Interviewer: A tyrosine on one of the target's strands meets the binder's backbone. The target is D,D-heptose 1,7-bisphosphate phosphatase: MNLAVFLDRDGVITRDPPHFAHRIDQLEIIPNSAEAIRILNENGFKVVVVSNQSGVARGYYLERDIGVFNQAMEKELKNKGAFIDAIYYCPHHPEGKIEKYRIDCDCRKPKPGMFKRAEKDLNLDLKQSFMVGDKLTDVGAGYNAGCKPILVLTGHGKDEFKKVDKMSIKPNYVSKDLYDSIKIITNRGDY

The starting design is a 65-residue minibinder: MDKSKFELSDTIYLFKKDDDYGVIQFNKNGIASRIRVKKEEVEELKKFLEEYGKKHGINVYIDLD

Predicted structure:
Amino acid sequence: MNLAVFLDRDGVITRDPPHFAHRIDQLEIIPNSAEAIRILNENGFKVVVVSNQSGVARGYYLERDIGVFNQAMEKELKNKGAFIDAIYYCPHHPEGKIEKYRIDCDCRKPKPGMFKRAEKDLNLDLKQSFMVGDKLTDVGAGYNAGCKPILVLTGHGKDEFKKVDKMSIKPNYVSKDLYDSIKIITNRGDY
Amino acid sequence: MDKSKFELSDTIYLFKKDDDYGVIQFNKNGIASRIRVKKEEVEELKKFLEEYGKKHGINVYIDLD
Repeated sequence: MNLAVFLDRDGVITRDPPHFAHRIDQLEIIPNSAEAIRILNENGFKVVVVSNQSGVARGYYLERDIGVFNQAMEKELKNKGAFIDAIYYCPHHPEGKIEKYRIDCDCRKPKPGMFKRAEKDLNLDLKQSFMVGDKLTDVGAGYNAGCKPILVLTGHGKDEFKKVDKMSIKPNYVSKDLYDSIKIITNRGDY
Repeated sequence: MDKSKFELSDTIYLFKKDDDYGVIQFNKNGIASRIRVKKEEVEELKKFLEEYGKKHGINVYIDLD
């Protein structure tokens, strides 16, 4: 079985601009995120992106716009020697304006549907895998999937961290950014 | 071939982009996926997907150029 590091895209790998990242001109890699991913690649982890993309359901952009944005992101990562093993996204929202995507699905975080699909597709040991996100919904998704959630303080993470004491489900770890989480994930000085 | 890796989907797309290979799957129930494929696995996967598509009546698109 393989080990994975699940990553949110916005606020973890890429900056999270107002009004949903979907255009190539909005694409900005967070400093050292590409190097973090390269280190994960070199350590044999499957790097798996799991993102809620409710902008599709809300009518802000199309599924193909997600594909174009993700391809541009992967090209920038590749220029720094990093790659993503798989990308999963959920285009749904129960209150979406676009009828096709107005669905209360099992894939929208904090539900674990994308993680369960990745487990099957990539033969993953979820119990020994990690979820890195900037929101408590990411922490909840990781927990619900049986992964080890890490909250990063990039993106929304600082504001989300202020709410942690009120939550029954807490992150196993908190890190400054994706790069800082590498020492936890690779077990460098954490055991 | 064990089809457990491929959920029944509306469409499966095997593609090459630059030096990387991948499979895209679109599913009615909302999970879209792109999975990286190793170069050495591409020919065997192509044969499998073509047979799988015929057997299950789903669209399989091969774009390796």

How do they fit?

Designer: The binder's third strand pairs with the target's backbone from D85 to that tyrosine, Y89. Every structure and outcome here is computed, with no binder made or assayed.

Interviewer: The first trial tries S4R, D18Y and R36V. What do the original residues touch?

Designer: S4's backbone hydrogen-bonds to target K120, D18 grazes target K78, and R36 lies against target F83 and D85, pairing backbones with D85. The variant is inferior by the score. It has no reliable pose, and the substitutions cannot be judged separately.

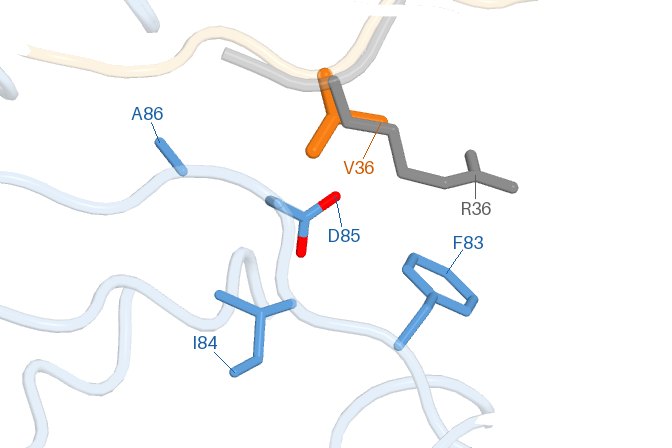
R36V overlaid on the earlier pose near target F83 and D85, with the old side chain gray, the new orange and target residues blue. Dashes in these pictures mark polar contacts in a single prediction; the text follows the consensus of the predictions, so the two can differ.

Interviewer: And A32G with H56N?

Designer: A32 rests on target Y89 and pairs with its backbone; H56 has no lasting contact. This comes out far ahead in the prediction and becomes the incumbent. G32 keeps the backbone bond, while binder N27 gains a hydrogen bond to target E63. Removing the methyl may let the strands settle together, though H56N could contribute.

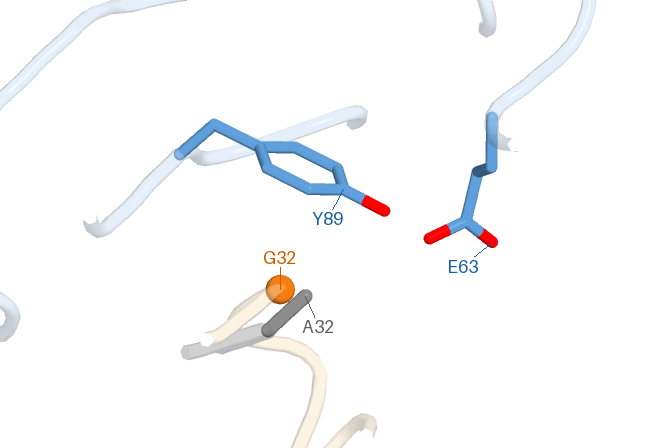
A32G beside target E63 and Y89.

Interviewer: What about K5Y and K28Y?

Designer: K5 brushes target D121; K28 leans on target R117 and hydrogen-bonds to it through the backbone. The pair is far inferior by the score. With no dependable pose, contacts cannot explain why.

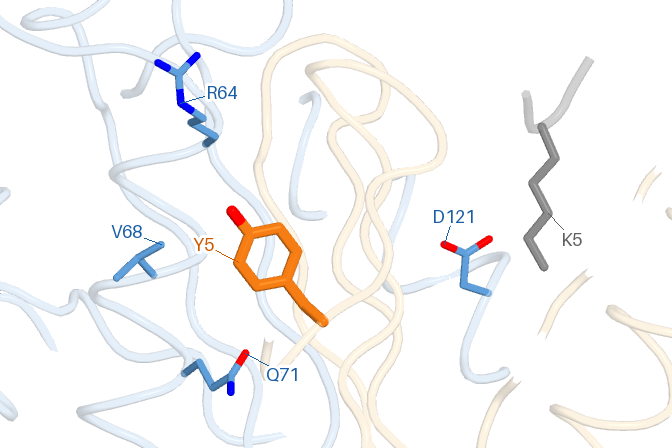
K5Y overlaid on the earlier pose, with target R64, V68, Q71 and D121.

Interviewer: Y21F with R34Q?

Designer: Y21 has no stable contact. R34 forms a salt bridge with target E74 and pairs backbones with target I87. The variant comes out ahead in the prediction and is kept. The binder shifts: F21 meets target Q71, E74 and K75, while Q34 retains the pairing and hydrogen-bonds to target G67 and N70. These contacts may outweigh the lost salt bridge.

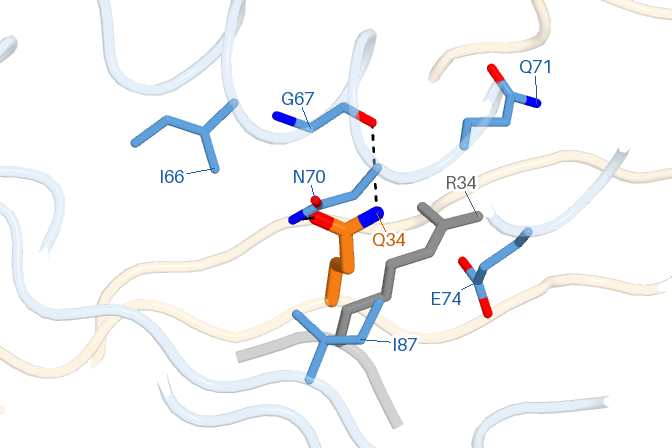
R34Q among target G67, N70, E74 and I87.

Interviewer: Then Y13K and Q25F?

Designer: Y13 sits against target R64, and Q25 hydrogen-bonds to target Y89 and E63's backbone. By the score, the result is far inferior. The pose moves, and neither replacement holds a contact. Phenylalanine cannot make glutamine's hydrogen bonds, which may be part of the cost.

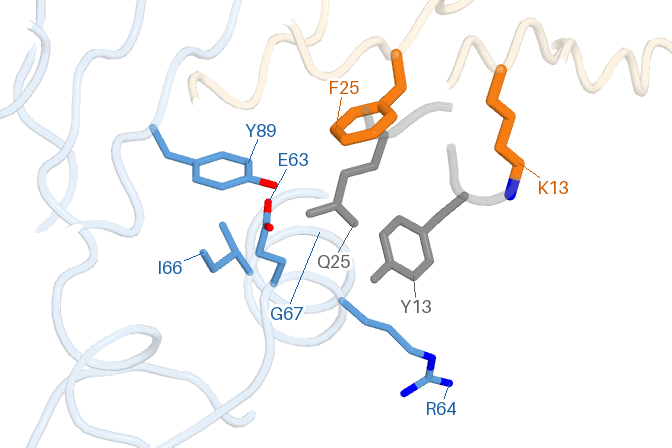
Q25F and Y13K near target E63, R64 and Y89.

Interviewer: S33A alone?

Designer: S33 lies against target Y88. The prediction puts this far behind. A33 still touches Y88, but binder Q34 loses its packing on target I87, and binder R36 its hydrogen bond to target I84. Alanine's smaller size or weaker strand preference may unsettle this stretch.

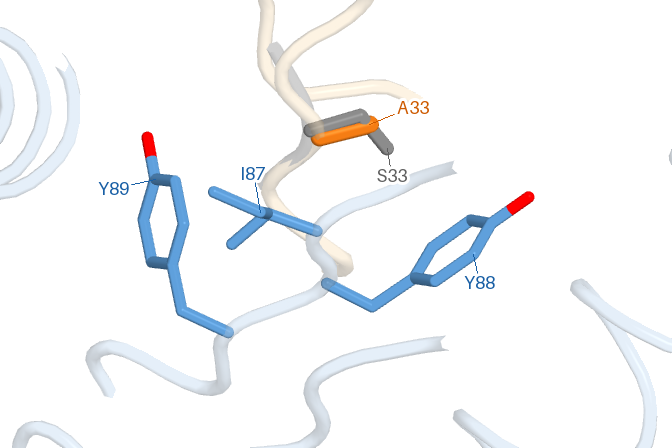
S33A beside target I87, Y88 and Y89.

Interviewer: How about D18Y, N27E and R36Y?

Designer: D18 and R36 now form salt bridges with target K75 and E74 respectively, and N27 hydrogen-bonds to target E63. The combination comes out far behind in the prediction. Y18 covers target Q71, A72 and K75, but Y36 only skims target K78, and E27 sits near the similarly negative E63. Repulsion and lost salt bridges are plausible causes.

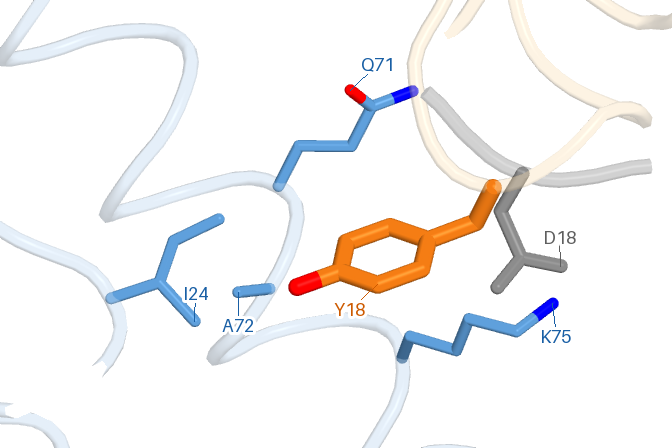
D18Y with target Q71, A72 and K75.

Interviewer: K28L with I31K?

Designer: K28's backbone bonds to target R117, while I31 nestles among target Y88, C107, M114 and R117. This is far inferior by the score, and no trustworthy pose emerges. Lysine probably suits that largely nonpolar patch poorly, although K28L may matter too.

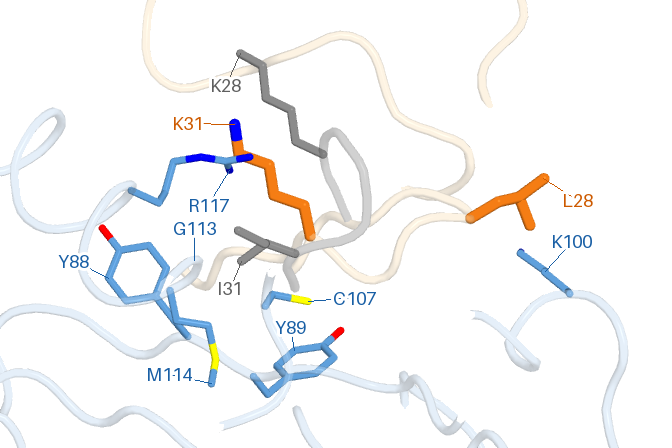
I31K and K28L overlaid on the earlier pose, near target Y88, C107, M114 and R117.

Interviewer: What of K5I, D18Y and S33I?

Designer: K5 grazes target D121, D18 has its salt bridge to target K75, and S33 touches target Y88. The trio is superior by the score and carries forward. I5 has no consistent contact, Y18 covers target Q71, A72 and K75, and I33 reaches both Y88 and target R117. Branched isoleucine suits strands and may fill this space better, but no trial isolates it.

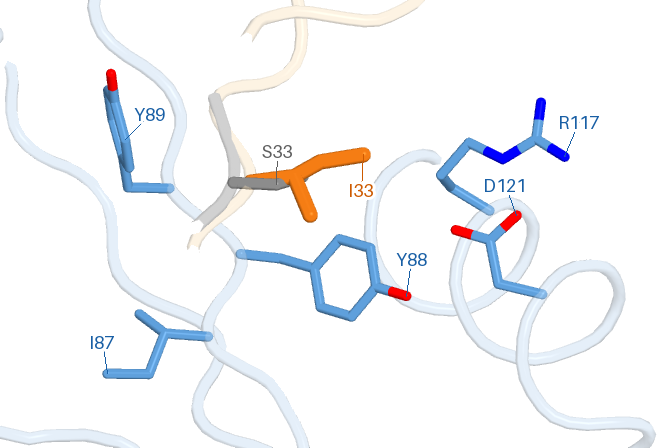
S33I with target Y88 and R117.

Interviewer: K17F by itself?

Designer: K17 rests on target Q71. The variant falls far behind in the prediction. F17 still touches Q71, but binder Y18 loses target Q71 and A72, and binder D20 loses its packing on target K75. In this pose, the ring may displace its neighbors.

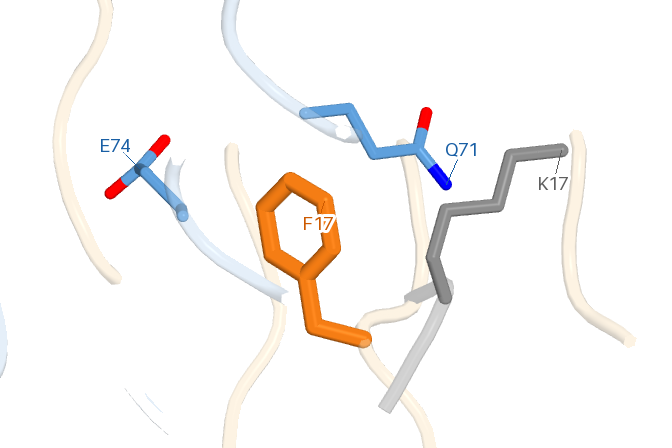
K17F near target Q71 and E74, with the old binder overlaid on the new pose.

Interviewer: And L8N, K17F and Q25R together?

Designer: L8 has no regular contact, K17 touches target Q71, and Q25 bonds to target E63 and Y89. This set comes out ahead in the prediction and becomes the incumbent. N8 makes no lasting contact and R25 only brushes target G67, but the pose shifts: F17 lies on target E74 and K78, and binder F21 reaches target F83. The accompanying substitutions apparently allow a placement that suits the ring.

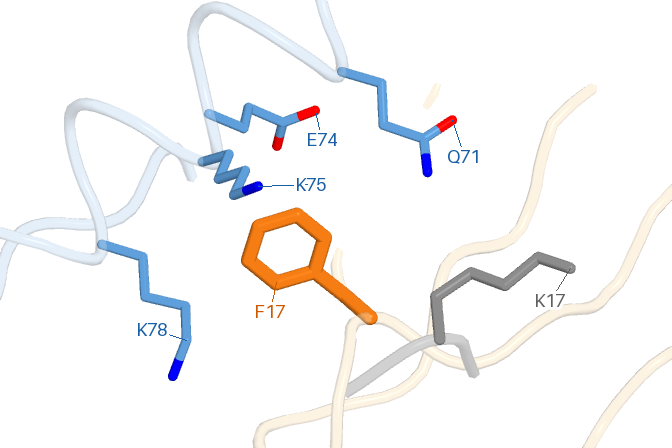
K17F near target E74 and K78, with the old binder overlaid on the new pose.

Interviewer: I24V?

Designer: I24 makes no sustained target contact. Valine is superior by the score and stays. It makes none either, so the contacts leave the gain unexplained.

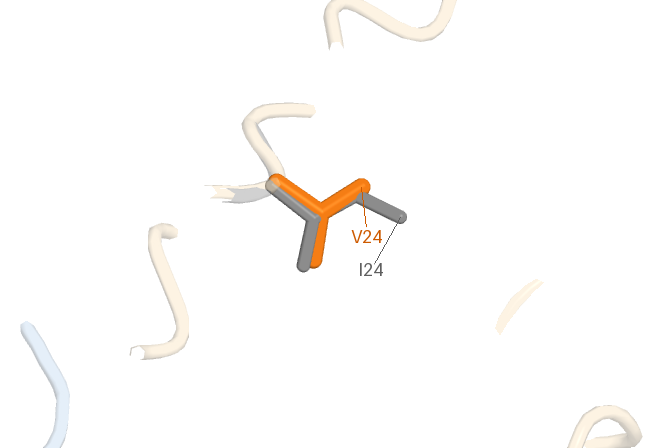
I24V, with no target residue close enough to draw.

Interviewer: What about F17S, I31R and I35V?

Designer: F17 lies on target E74 and K78, I31 occupies the patch around target M114, and I35 touches target D121. The prediction places this far behind, without a credible pose. Shrinking two contact residues and again putting a charge at position 31 probably costs too much packing.

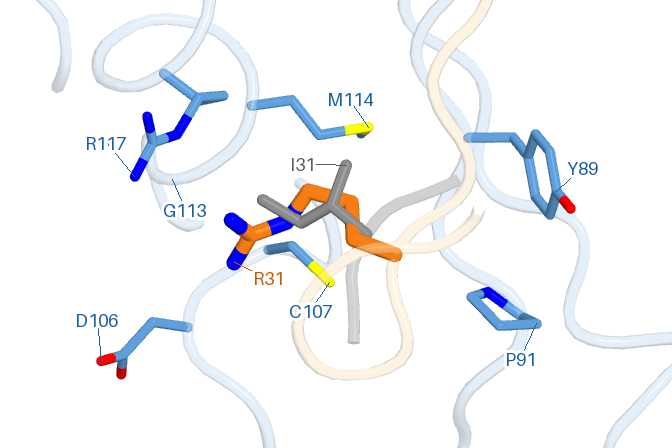
I31R near target C107, M114 and R117.

Interviewer: R25Y, N27R and G32A?

Designer: R25 skims target G67, N27 hydrogen-bonds to target E63, and G32 pairs with target Y89. By the score, this is far inferior. Yet Y25 bonds to Y89, R27 forms a salt bridge with E63, and A32 keeps the pairing and rests on Y89. Binder F21 does lose target F83. The restored methyl may be a poor fit, though the new contacts alone do not explain the drop.

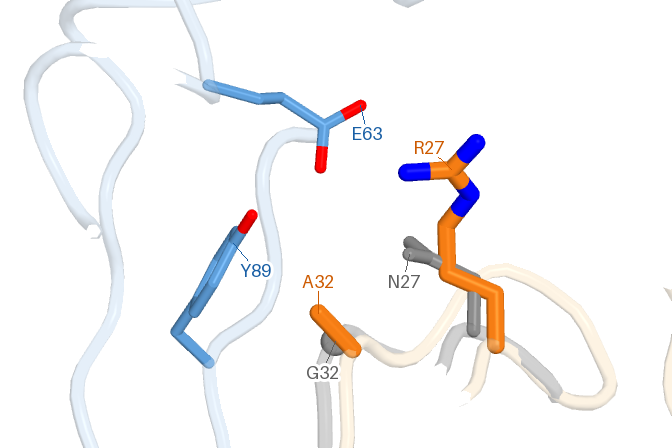
G32A and N27R beside target E63 and Y89.

Interviewer: D20M with G32S?

Designer: D20 makes a salt bridge with target K78, and G32 bonds to target Y89's backbone. The pair comes out far behind in the prediction, with no convincing pose. Methionine removes the charge pairing and serine may crowd Y89; either could be responsible.

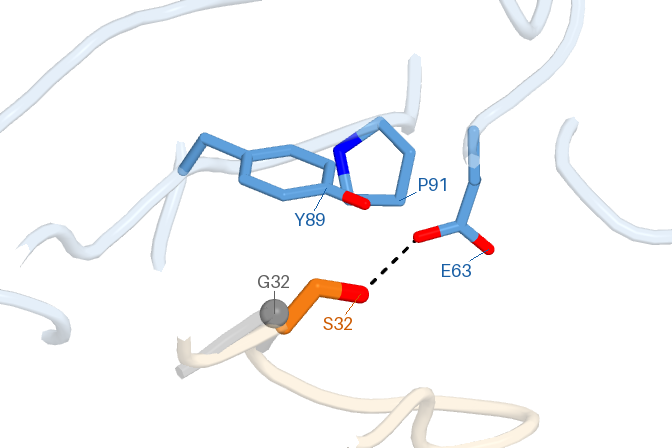
G32S near target E63, Y89 and P91.

Interviewer: Which design is best overall?

Designer: The incumbent after I24V, which is far superior to the start by the score and has a confidently predicted interface: MDKSIFENSDTIYLFKFYDDFGVVRFNKNGIGIQIRVKKEEVEELKKFLEEYGKKNGINVYIDLD

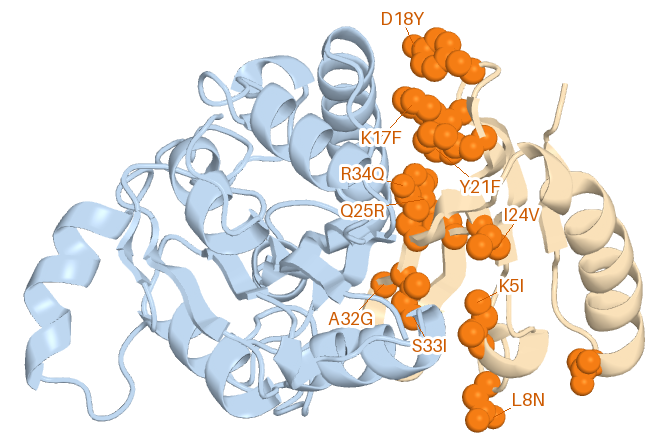
The final complex, with the target pale blue, the binder pale orange and side chains that differ from the start as orange spheres.

Interviewer: What does this target want from a binder?

Designer: The predictions favor a strand whose positions 32, 34 and 36 pair with the backbone of target Y89, I87 and D85. They lean toward glycine at 32, glutamine at 34 and arginine at 36, with isoleucines at 31, 33 and 35 covering target Y88, C107, M114, R117 and D121. Around that strand, binder D20 complements target K78, and binder N27 bonds to target E63. Aromatic rings at binder 17, 18 and 21 cover target E74, K75, K78 and F83, provided the pose accommodates them.

The clearest predicted liability is alanine at 33, along with phenylalanine at 17 without its accompanying substitutions. On evidence from combined substitutions, the predictions also discourage positive charge at 31, negative charge at 27, any side chain at 32 and giving up R36.